Side-chain replacements in an antibody Fv against an ArsR family regulator

The starting design is an antibody Fv that sits against a mostly helical surface of an ArsR family transcriptional regulator from Piscirickettsiaceae.

Target sequence: MSLDALAQTFKALSEPLRLRIVHLLMQRNSLCVCDLMSILDQGQSTISRHLNYLKQAGLVHHWREGTWMHYALVPEALVPLQAGALQQCLQQLPELAADQEALAAYESTPRQCGRTASA

Starting design: VH: QVQLVQSGAEVKKPGASVKVSCKAFGYTFTWYNIHWVRQAPGQGLEWVGWIDPSNGETNYAQKFQGRVTMTRDTSISTAYMELSRLRSDDTAVYYCARQSGYFGALDIWGQGTMVTVSS VL: DIQMTQSPSSVSASVGDRVTIACRASESIDDFLNWYQQRPGKAPQLLIYAANNLQSGVPSRFSGSGSGTDFTLTINSLQPEDFATYYCQQGYSRSLTFGGGTKLEIK

Predicted starting complex, target first:
Amino acid sequence: MSLDALAQTFKALSEPLRLRIVHLLMQRNSLCVCDLMSILDQGQSTISRHLNYLKQAGLVHHWREGTWMHYALVPEALVPLQAGALQQCLQQLPELAADQEALAAYESTPRQCGRTASA
Amino acid sequence: QVQLVQSGAEVKKPGASVKVSCKAFGYTFTWYNIHWVRQAPGQGLEWVGWIDPSNGETNYAQKFQGRVTMTRDTSISTAYMELSRLRSDDTAVYYCARQSGYFGALDIWGQGTMVTVSS
Amino acid sequence: DIQMTQSPSSVSASVGDRVTIACRASESIDDFLNWYQQRPGKAPQLLIYAANNLQSGVPSRFSGSGSGTDFTLTINSLQPEDFATYYCQQGYSRSLTFGGGTKLEIK
């Protein structure tokens, strides 16, 4: 990894909402824009803007499935940042603990992004 | 309530194929990769491969390349592993397991399916 | 493939003992190291993920440490239910690999 690429990674993670998005994406193999809007209580334009920022920094990749774009972490992207230590730091913060609770609550209900929760 | 339930034991002759099912309950099936891991009698754990239920992407251990096929049916939250051209050394318990999170941990395991290959 | 080497292959210990199990990766896996317990006739159960994070419901007498290539599982004050086989597993690569296992037996 180049110095410029590493600097871009830190810039992408310097925004609280982008840290919250990355933390959620560490918890599941992928999430769609609709999921993130509901879990984080944010509008579509806001979520899409921050996801594009993360994508341009090489931290996430995406694909279309049905109506919504799906996003996942690039597997290698967090390795230089000691991903385990990052997760431990993030999960201790009250706001991100609340995000984990919101994710669990969202998962326990029927979804509207074209995915079906198992009974 | 979160669980993986596998199909029943199979007895097969050399040269046959076996297809094992793994049905997910209590969570969002497409949010987690499903891994298959086998264990021959008295032996350790051997990774066979994974499937991403969201898009059907698979990755197989080199040893099984060309003999294993992993599929899923998202409408019934079920993953499948089919192993062809069976040999006596394929006799094992076959587990499915759910990957939770970025670090590749397998947090929920099925009960296992005994596949016996004998002439 | 990333090879995972566990040592020892077996250990005899008494209730109340402190036991350590080592796991070594053939190349750096950062902290992508997970530990499992398997009781006879049962599926494995996740104990520790990402080197040192206890899975929910796992007793605090279990702990993990290490990063890079060398990792340790420690069980403080062994209980009767801890006599089982323990596996390490790397999740760094797209292709997972397990260690050979360590059988913990009652002395």
């Amino acid at each position: 990894m180049s110095l410029d690429a590493l600097a871009q990674t830190f810039k992408a993670l310097s925004e609280p909402l982008r840290l919250r998005i990355v933390h959620l994406l560490m918890q599941r193999n992928s999430l769609c824009v609709c999921d993130l809007m509901s879990i984080l209580d944010q509008g579509q334009s806001t979520i899409s803007r921050h996801l594009n920022y993360l994508k341009q920094a090489g931290l996430v990749h995406h694909w279309r499935e049905g109506t919504w774009m799906h996003y996942a972490l690039v597997p290698e992207a967090l390795v230089p940042l000691q991903a385990g230590a990052l997760q431990q730091c993030l999960q201790q913060l009250p706001e991100l603990a609340a995000d984990q609770e919101a994710l669990a609550a969202y998962e326990s209900t029927p979804r509207q992004c074209g995915r079906t929760a198992s009974a | 309530q979160v669980q993986l339930v596998q199909s029943g034991a199979e007895v097969k002759k050399p040269g046959a194929s076996v297809k094992v099912s793994c049905k997910a309950f209590g969570y969002t099936f497409t949010w987690y990769n499903i891994h298959w891991v086998r264990q021959a009698p008295g032996q350790g754990l051997e990774w066979v491969g994974w499937i991403d239920p969201s898009n059907g992407e698979t990755n197989y251990a080199q040893k099984f390349q060309g003999r294993v096929t992993m599929t899923r049916d998202t409408s019934i939250s079920t993953a499948y592993m089919e192993l062809s051209r069976l040999r006596s050394d394929d006799t094992a318990v076959y587990y499915c397991a759910r990957q939770s999170g970025y670090f590749g941990a397998l947090d929920i395991w099925g009960q296992g399916t005994m596949v016996t290959v004998s002439s | 493939d990333i090879q995972m080497t566990q040592s020892p292959s077996s250990v005899s210990a008494s209730v109340g003992d402190r036991v350590t199990i080592a796991c070594r990766a053939s190349e750096s896996i950062d902290d992508f190291l997970n530990w499992y317990q398997q009781r006879p006739g049962k599926a494995p159960q996740l104990l520790i993920y990402a080197a040192n994070n206890l899975q929910s419901g796992v007793p605090s007498r279990f702990s993990g440490s290490g990063s890079g290539t060398d990792f340790t599982l420690t069980i403080n004050s062994l209980q009767p239910e801890d006599f089982a086989t323990y596996y390490c597993q790397q999740g760094y690569s797209r292709s997972l690999t397990f260690g050979g296992g360590t059988k913990l037996e009652i002395k």

Every structure and binding outcome here comes from prediction, and nothing has been measured. Numbering is sequential along each chain. Antibody residues are marked VH or VL, and unmarked residues belong to the target.

In CDR-H1, VH W31 lies among target R28, L31, L103, Y106 and E107, while VH Y32 hydrogen-bonds to R28 and E107. VH N33 and VH D52 both bond to target N29. From CDR-H3, VH Y102 rests against M26, L73, L78 and A83, with VH F103 alongside. The light chain meets the stretch of target from V79 to Q88. Each variant is compared with the template, the best design so far, from which it is made.

The first variant combines VL D30→S and VL Y92→L, and it ranks higher than the start. The aspartate's hydrogen bond to target Q82 and the tyrosine's packing against V79 give way to glancing contacts, and VH T30 loses a bond to N29. These losses do not explain the gain, although smaller side chains may be easier to accommodate near V79. Neither replacement can be credited alone, and both enter the template.

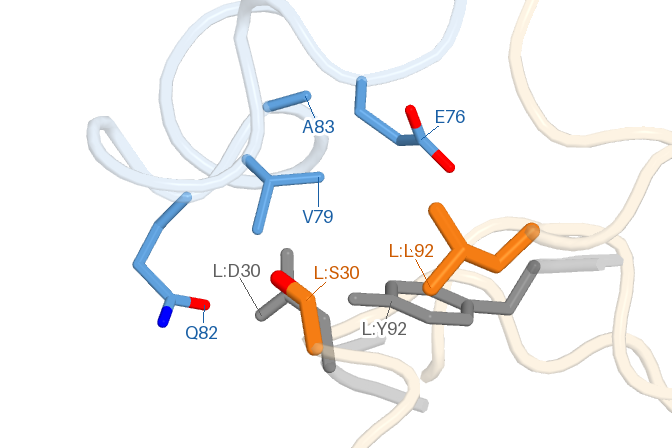
VL D30→S and VL Y92→L near target E76, V79 and Q82, with old side chains in gray, new ones in orange and target residues in blue. Only one of the repeated predictions is pictured each time, with dashes for its possible hydrogen bonds; the text goes by what most predictions agree on, which may be fewer bonds.

With VH G101→A and VH Y102→W, predicted binding is much weaker. Tryptophan still lies against target M26, L73 and L78, but the main-chain hydrogen bond to M26 disappears, as do the tyrosine's bonds to the backbone of V74, A77 and L78. Alanine only grazes M26, and VH F103 loses its packing there. Added bulk at either position may unseat the loop, and the pair is dropped.

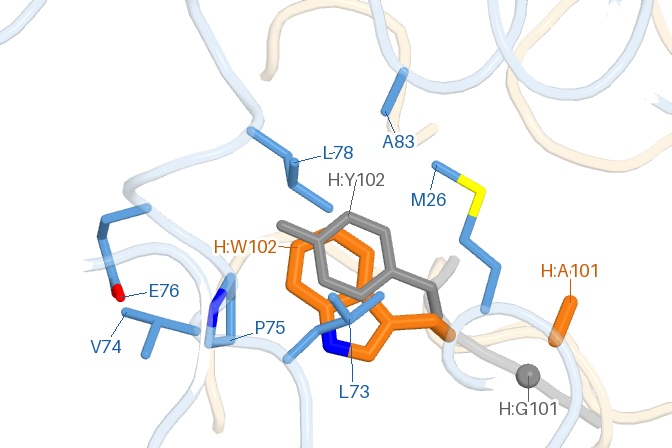
VH G101→A and VH Y102→W with target M26, L73, P75 and L78.

Pairing VH S54→P with VL D31→S also ranks far below the template. VL D31 hydrogen-bonds to the backbone of target G84, which the shorter serine hardly reaches. Proline, like the serine it replaces, only brushes E65, though it could restrict the shape of CDR-H2. The lost G84 bond is a plausible cause, but this variant cannot separate the two effects.

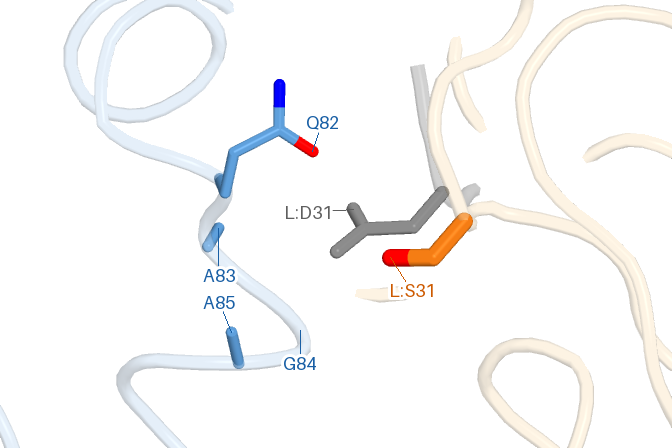
VL D31→S beside target Q82, A83, G84 and A85.

VL F32→Y gives weaker predicted binding. Phenylalanine rests on target V79 and A83. Tyrosine keeps V79 and adds a hydrogen bond to the backbone of P75, but gives up A83, and some heavy-chain contacts slip, including VH F103 against Q87. Accommodating the hydroxyl in this nonpolar patch may cost more than its bond returns, and phenylalanine stays.

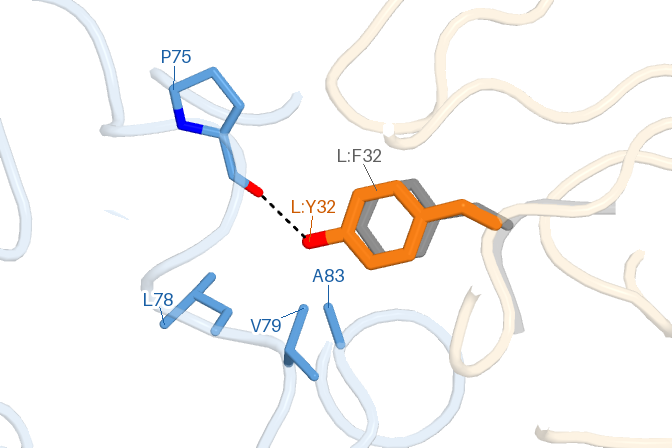
VL F32→Y among target P75, L78, V79 and A83.

The variant carrying VH Y102→V ranks higher and becomes the template. Valine cannot make the tyrosine's side-chain hydrogen bonds, yet it preserves the main-chain bond to target M26 and fits against M26, L73, P75 and L78. VL F32 shifts from V79 and A83 to P75, VL L92 also reaches P75, and VL S30 settles against V79. Taken with the tryptophan variant, this suggests that a compact hydrophobic residue lets both chains seat more closely.

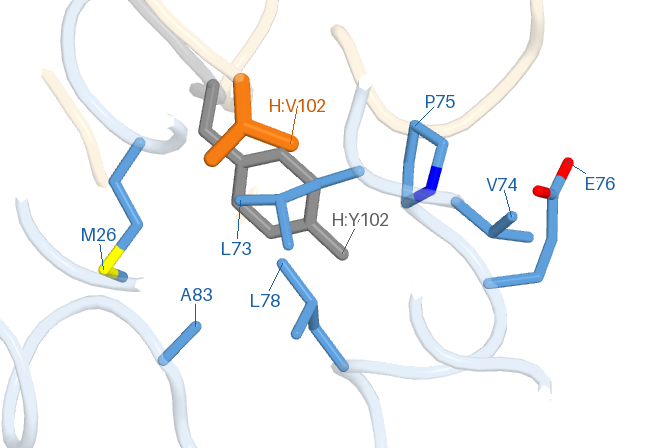
VH Y102→V with target M26, L73, P75 and L78.

Predicted binding becomes far weaker with VL D31→R. The hydrogen bond to the backbone of target G84 is lost, and arginine makes only fleeting contact with G84, A85 and Q88. A carboxylate can accept a bond from a backbone amide, which the long, positive arginine side chain cannot do. Because this replacement comes alone, it strengthens the inference that losing the aspartate also hurt the earlier serine variant.

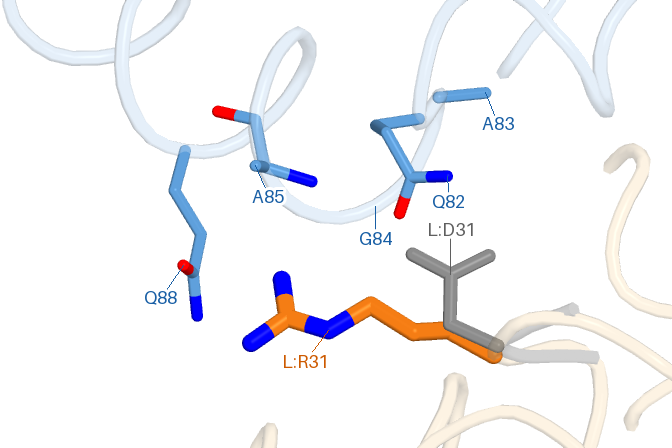
VL D31→R near target G84, A85 and Q88.

VH G101→I ranks far lower as well. Glycine skims target M26, Q27 and R28, and isoleucine gains no firm packing in its place, while VL L92 loses its hold on P75. So small a contact change hardly accounts for the drop. The loop may need glycine's small size or backbone freedom, which would also fit the variant containing alanine here.

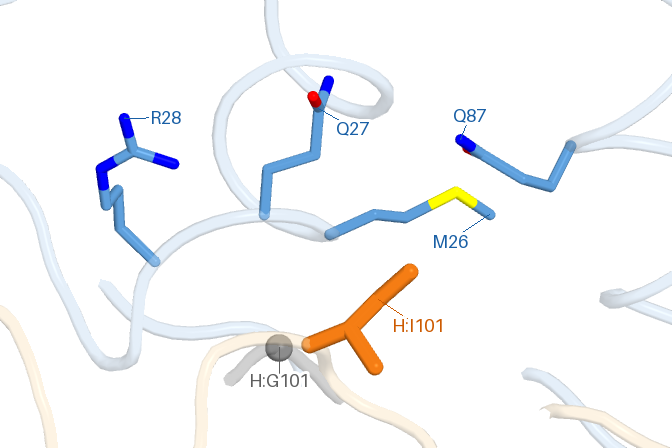
VH G101→I beside target M26, Q27, R28 and Q87.

Together, VH N33→Q and VL N53→D leave the ranking about level. Glutamine lies against target N29 without the asparagine's hydrogen bond, while aspartate reproduces both the bond and the packing at Q88. A glutamine such as Q88 can donate a bond to either an amide or a carboxylate, which may explain the tolerance there. Neither replacement is carried forward.

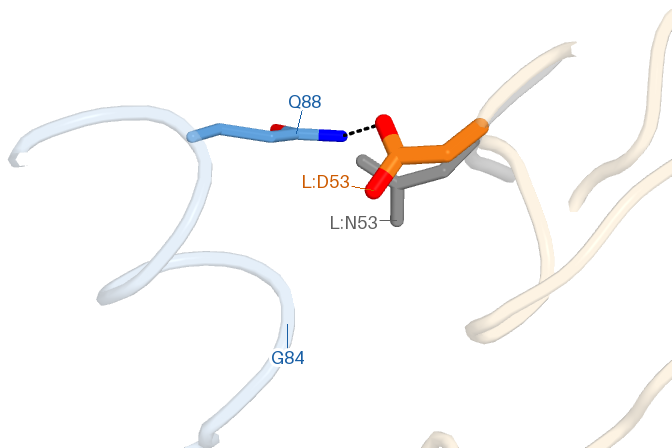
VL N53→D with target G84 and Q88.

VH D52→N makes predicted binding stronger and joins the template. Aspartate hydrogen-bonds to target N29, whereas asparagine lies against W63. Nearby, VH S54 gains packing and a hydrogen bond with W63, and VH W31 adds a main-chain bond to target S30. The replacement removes a charge with little change in size, and a neutral amide is probably easier to bury beside the indole ring.

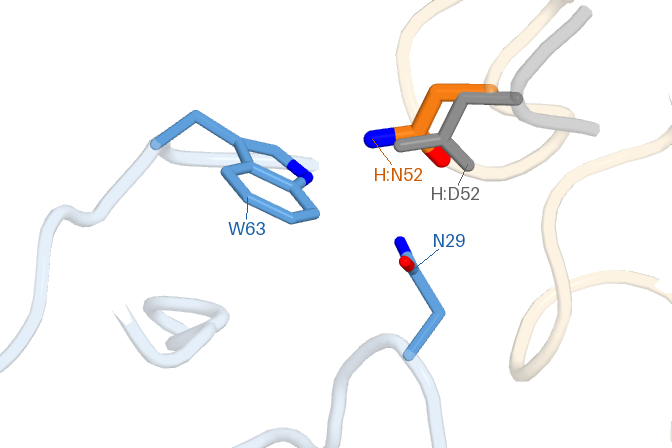
VH D52→N with target N29 and W63.

After VH N55→S, predicted binding is essentially unchanged. Serine touches target W63 much as asparagine does. Contacts around N29 rearrange, with VH N33 and VH G101 bonding through their backbones and VH Q99 moving against it, to no evident net benefit. Either small polar residue seems adequate, and the template keeps asparagine.

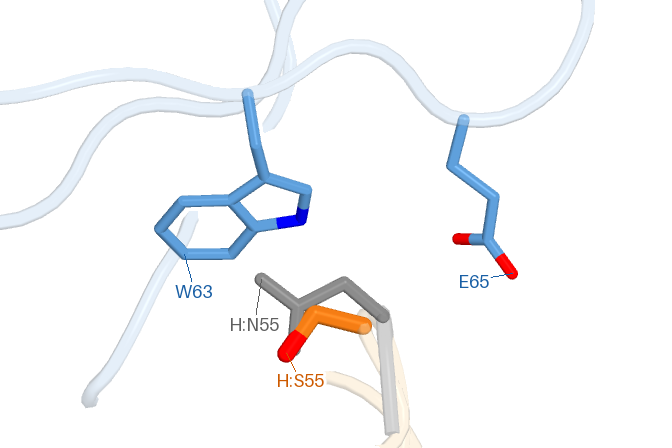
VH N55→S beside target W63 and E65.

The VH S54→N variant ranks alongside the template and is not adopted. Asparagine retains the serine's hydrogen bond and packing at target W63 and extends to E65 and H70. The added contact may only repay the cost of stripping water from these polar groups.

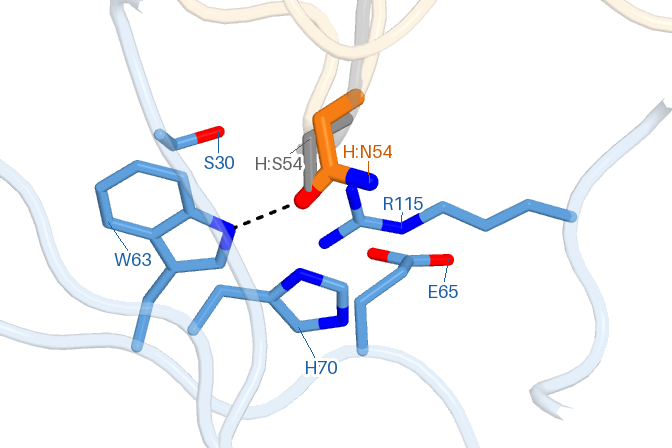
VH S54→N near target W63, E65 and H70.

Combining VH W31→H with VH S54→V makes little difference to predicted binding. Histidine keeps target R28, L31 and the bond to D35, and it bonds to E107, but it no longer reaches L103 or Y106. VH T28 and VH Y32 lose their own bonds to E107. Valine trades the hydrogen bond to W63 for broader packing across W63, E65 and H70. Gains and losses may cancel, so neither replacement is shown to be neutral alone, and the template stands.

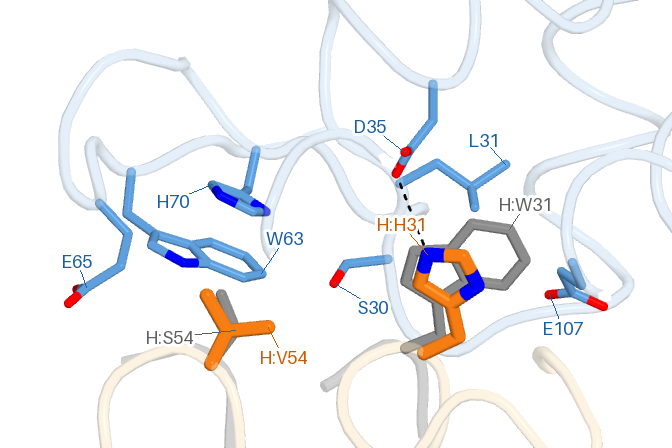
VH W31→H and VH S54→V with target L31, D35, W63, E65, H70 and E107.

A variant with VH F103→L and VL F32→S ranks much lower. Leucine keeps contact with target A83 but loses G84. Serine finds no stable partner where the ring had covered P75, and VL L92 comes away from P75 and E76. The loss of hydrophobic cover probably explains the fall, although each ring's share is unknown.

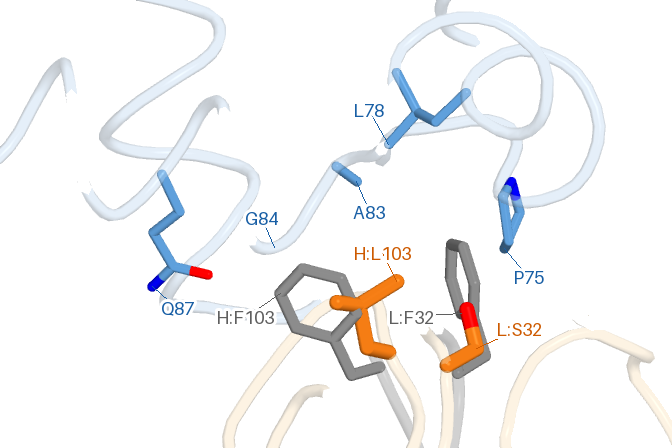
VH F103→L and VL F32→S near target P75, L78, A83 and G84.

VH N33→S leaves predicted binding about where it was. The asparagine's side-chain bond and packing at target N29 give way to a bond from the serine's backbone, and VH Q99 moves against N29. As with glutamine here, other contacts appear able to stand in for the original bond. Asparagine is retained.

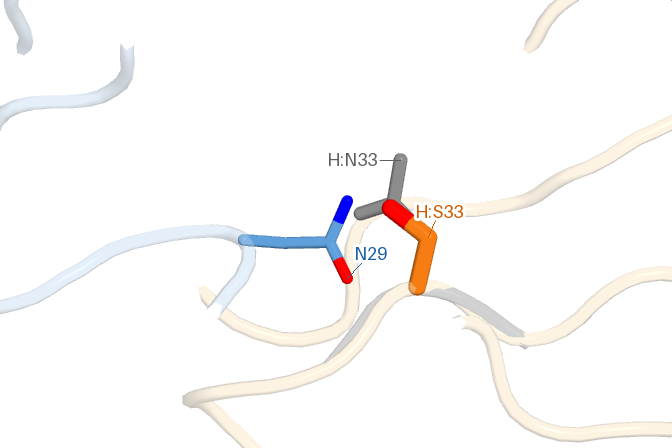
VH N33→S beside target N29.

With VH Y32→L and VL D31→H, the design ranks far lower. Leucine still touches target R28 but loses the tyrosine's hydrogen bonds to R28 and E107, along with its packing on E107. Histidine lies against Q82 and G84 without the aspartate's backbone partner being bonded. Given the other replacements of VL D31, that loss could be enough, so the cost of removing the tyrosine remains uncertain.

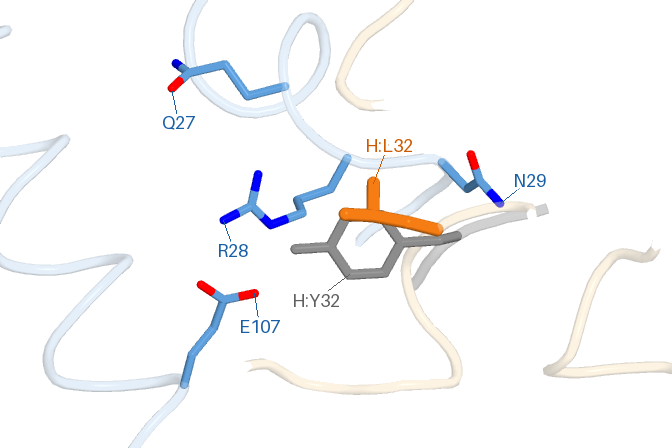
VH Y32→L with target Q27, R28, N29 and E107.

The best design overall carries VL D30→S, VL Y92→L, VH Y102→V and VH D52→N. It ranks far higher than the start, and its interface is predicted with confidence.

Final design: VH: QVQLVQSGAEVKKPGASVKVSCKAFGYTFTWYNIHWVRQAPGQGLEWVGWINPSNGETNYAQKFQGRVTMTRDTSISTAYMELSRLRSDDTAVYYCARQSGVFGALDIWGQGTMVTVSS VL: DIQMTQSPSSVSASVGDRVTIACRASESISDFLNWYQQRPGKAPQLLIYAANNLQSGVPSRFSGSGSGTDFTLTINSLQPEDFATYYCQQGLSRSLTFGGGTKLEIK

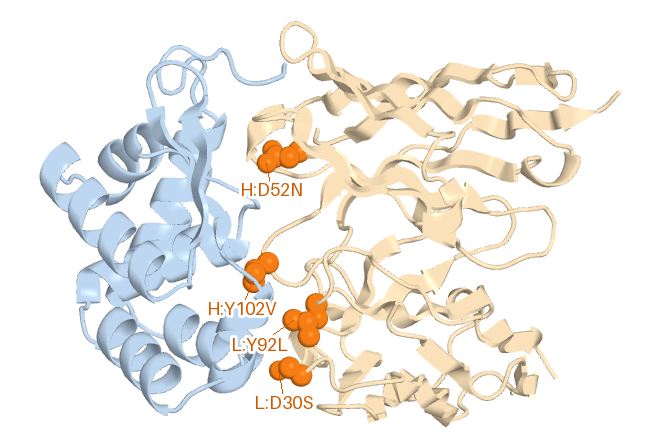
The whole final complex, with the target in pale blue, the Fv in pale orange and side chains that differ from the start as orange spheres.

Against this target, the predictions favor a compact hydrophobic residue at VH 102, facing M26, L73, P75 and L78 with its main-chain bond to M26 intact, and glycine beside it at VH 101. They favor aspartate at VL 31 for the backbone of G84, a neutral amide at VH 52 against W63, and phenylalanine over tyrosine at VL 32. Support for serine at VL 30, leucine at VL 92, phenylalanine at VH 103 and tyrosine at VH 32 comes only from paired replacements. VH 33, VH 54 and VH 55 tolerate other small polar residues without gain. The changes to avoid are added bulk at the tip of CDR-H3, removal of both phenylalanine rings over P75 and A83, and any replacement that gives up the hydrogen bond to G84.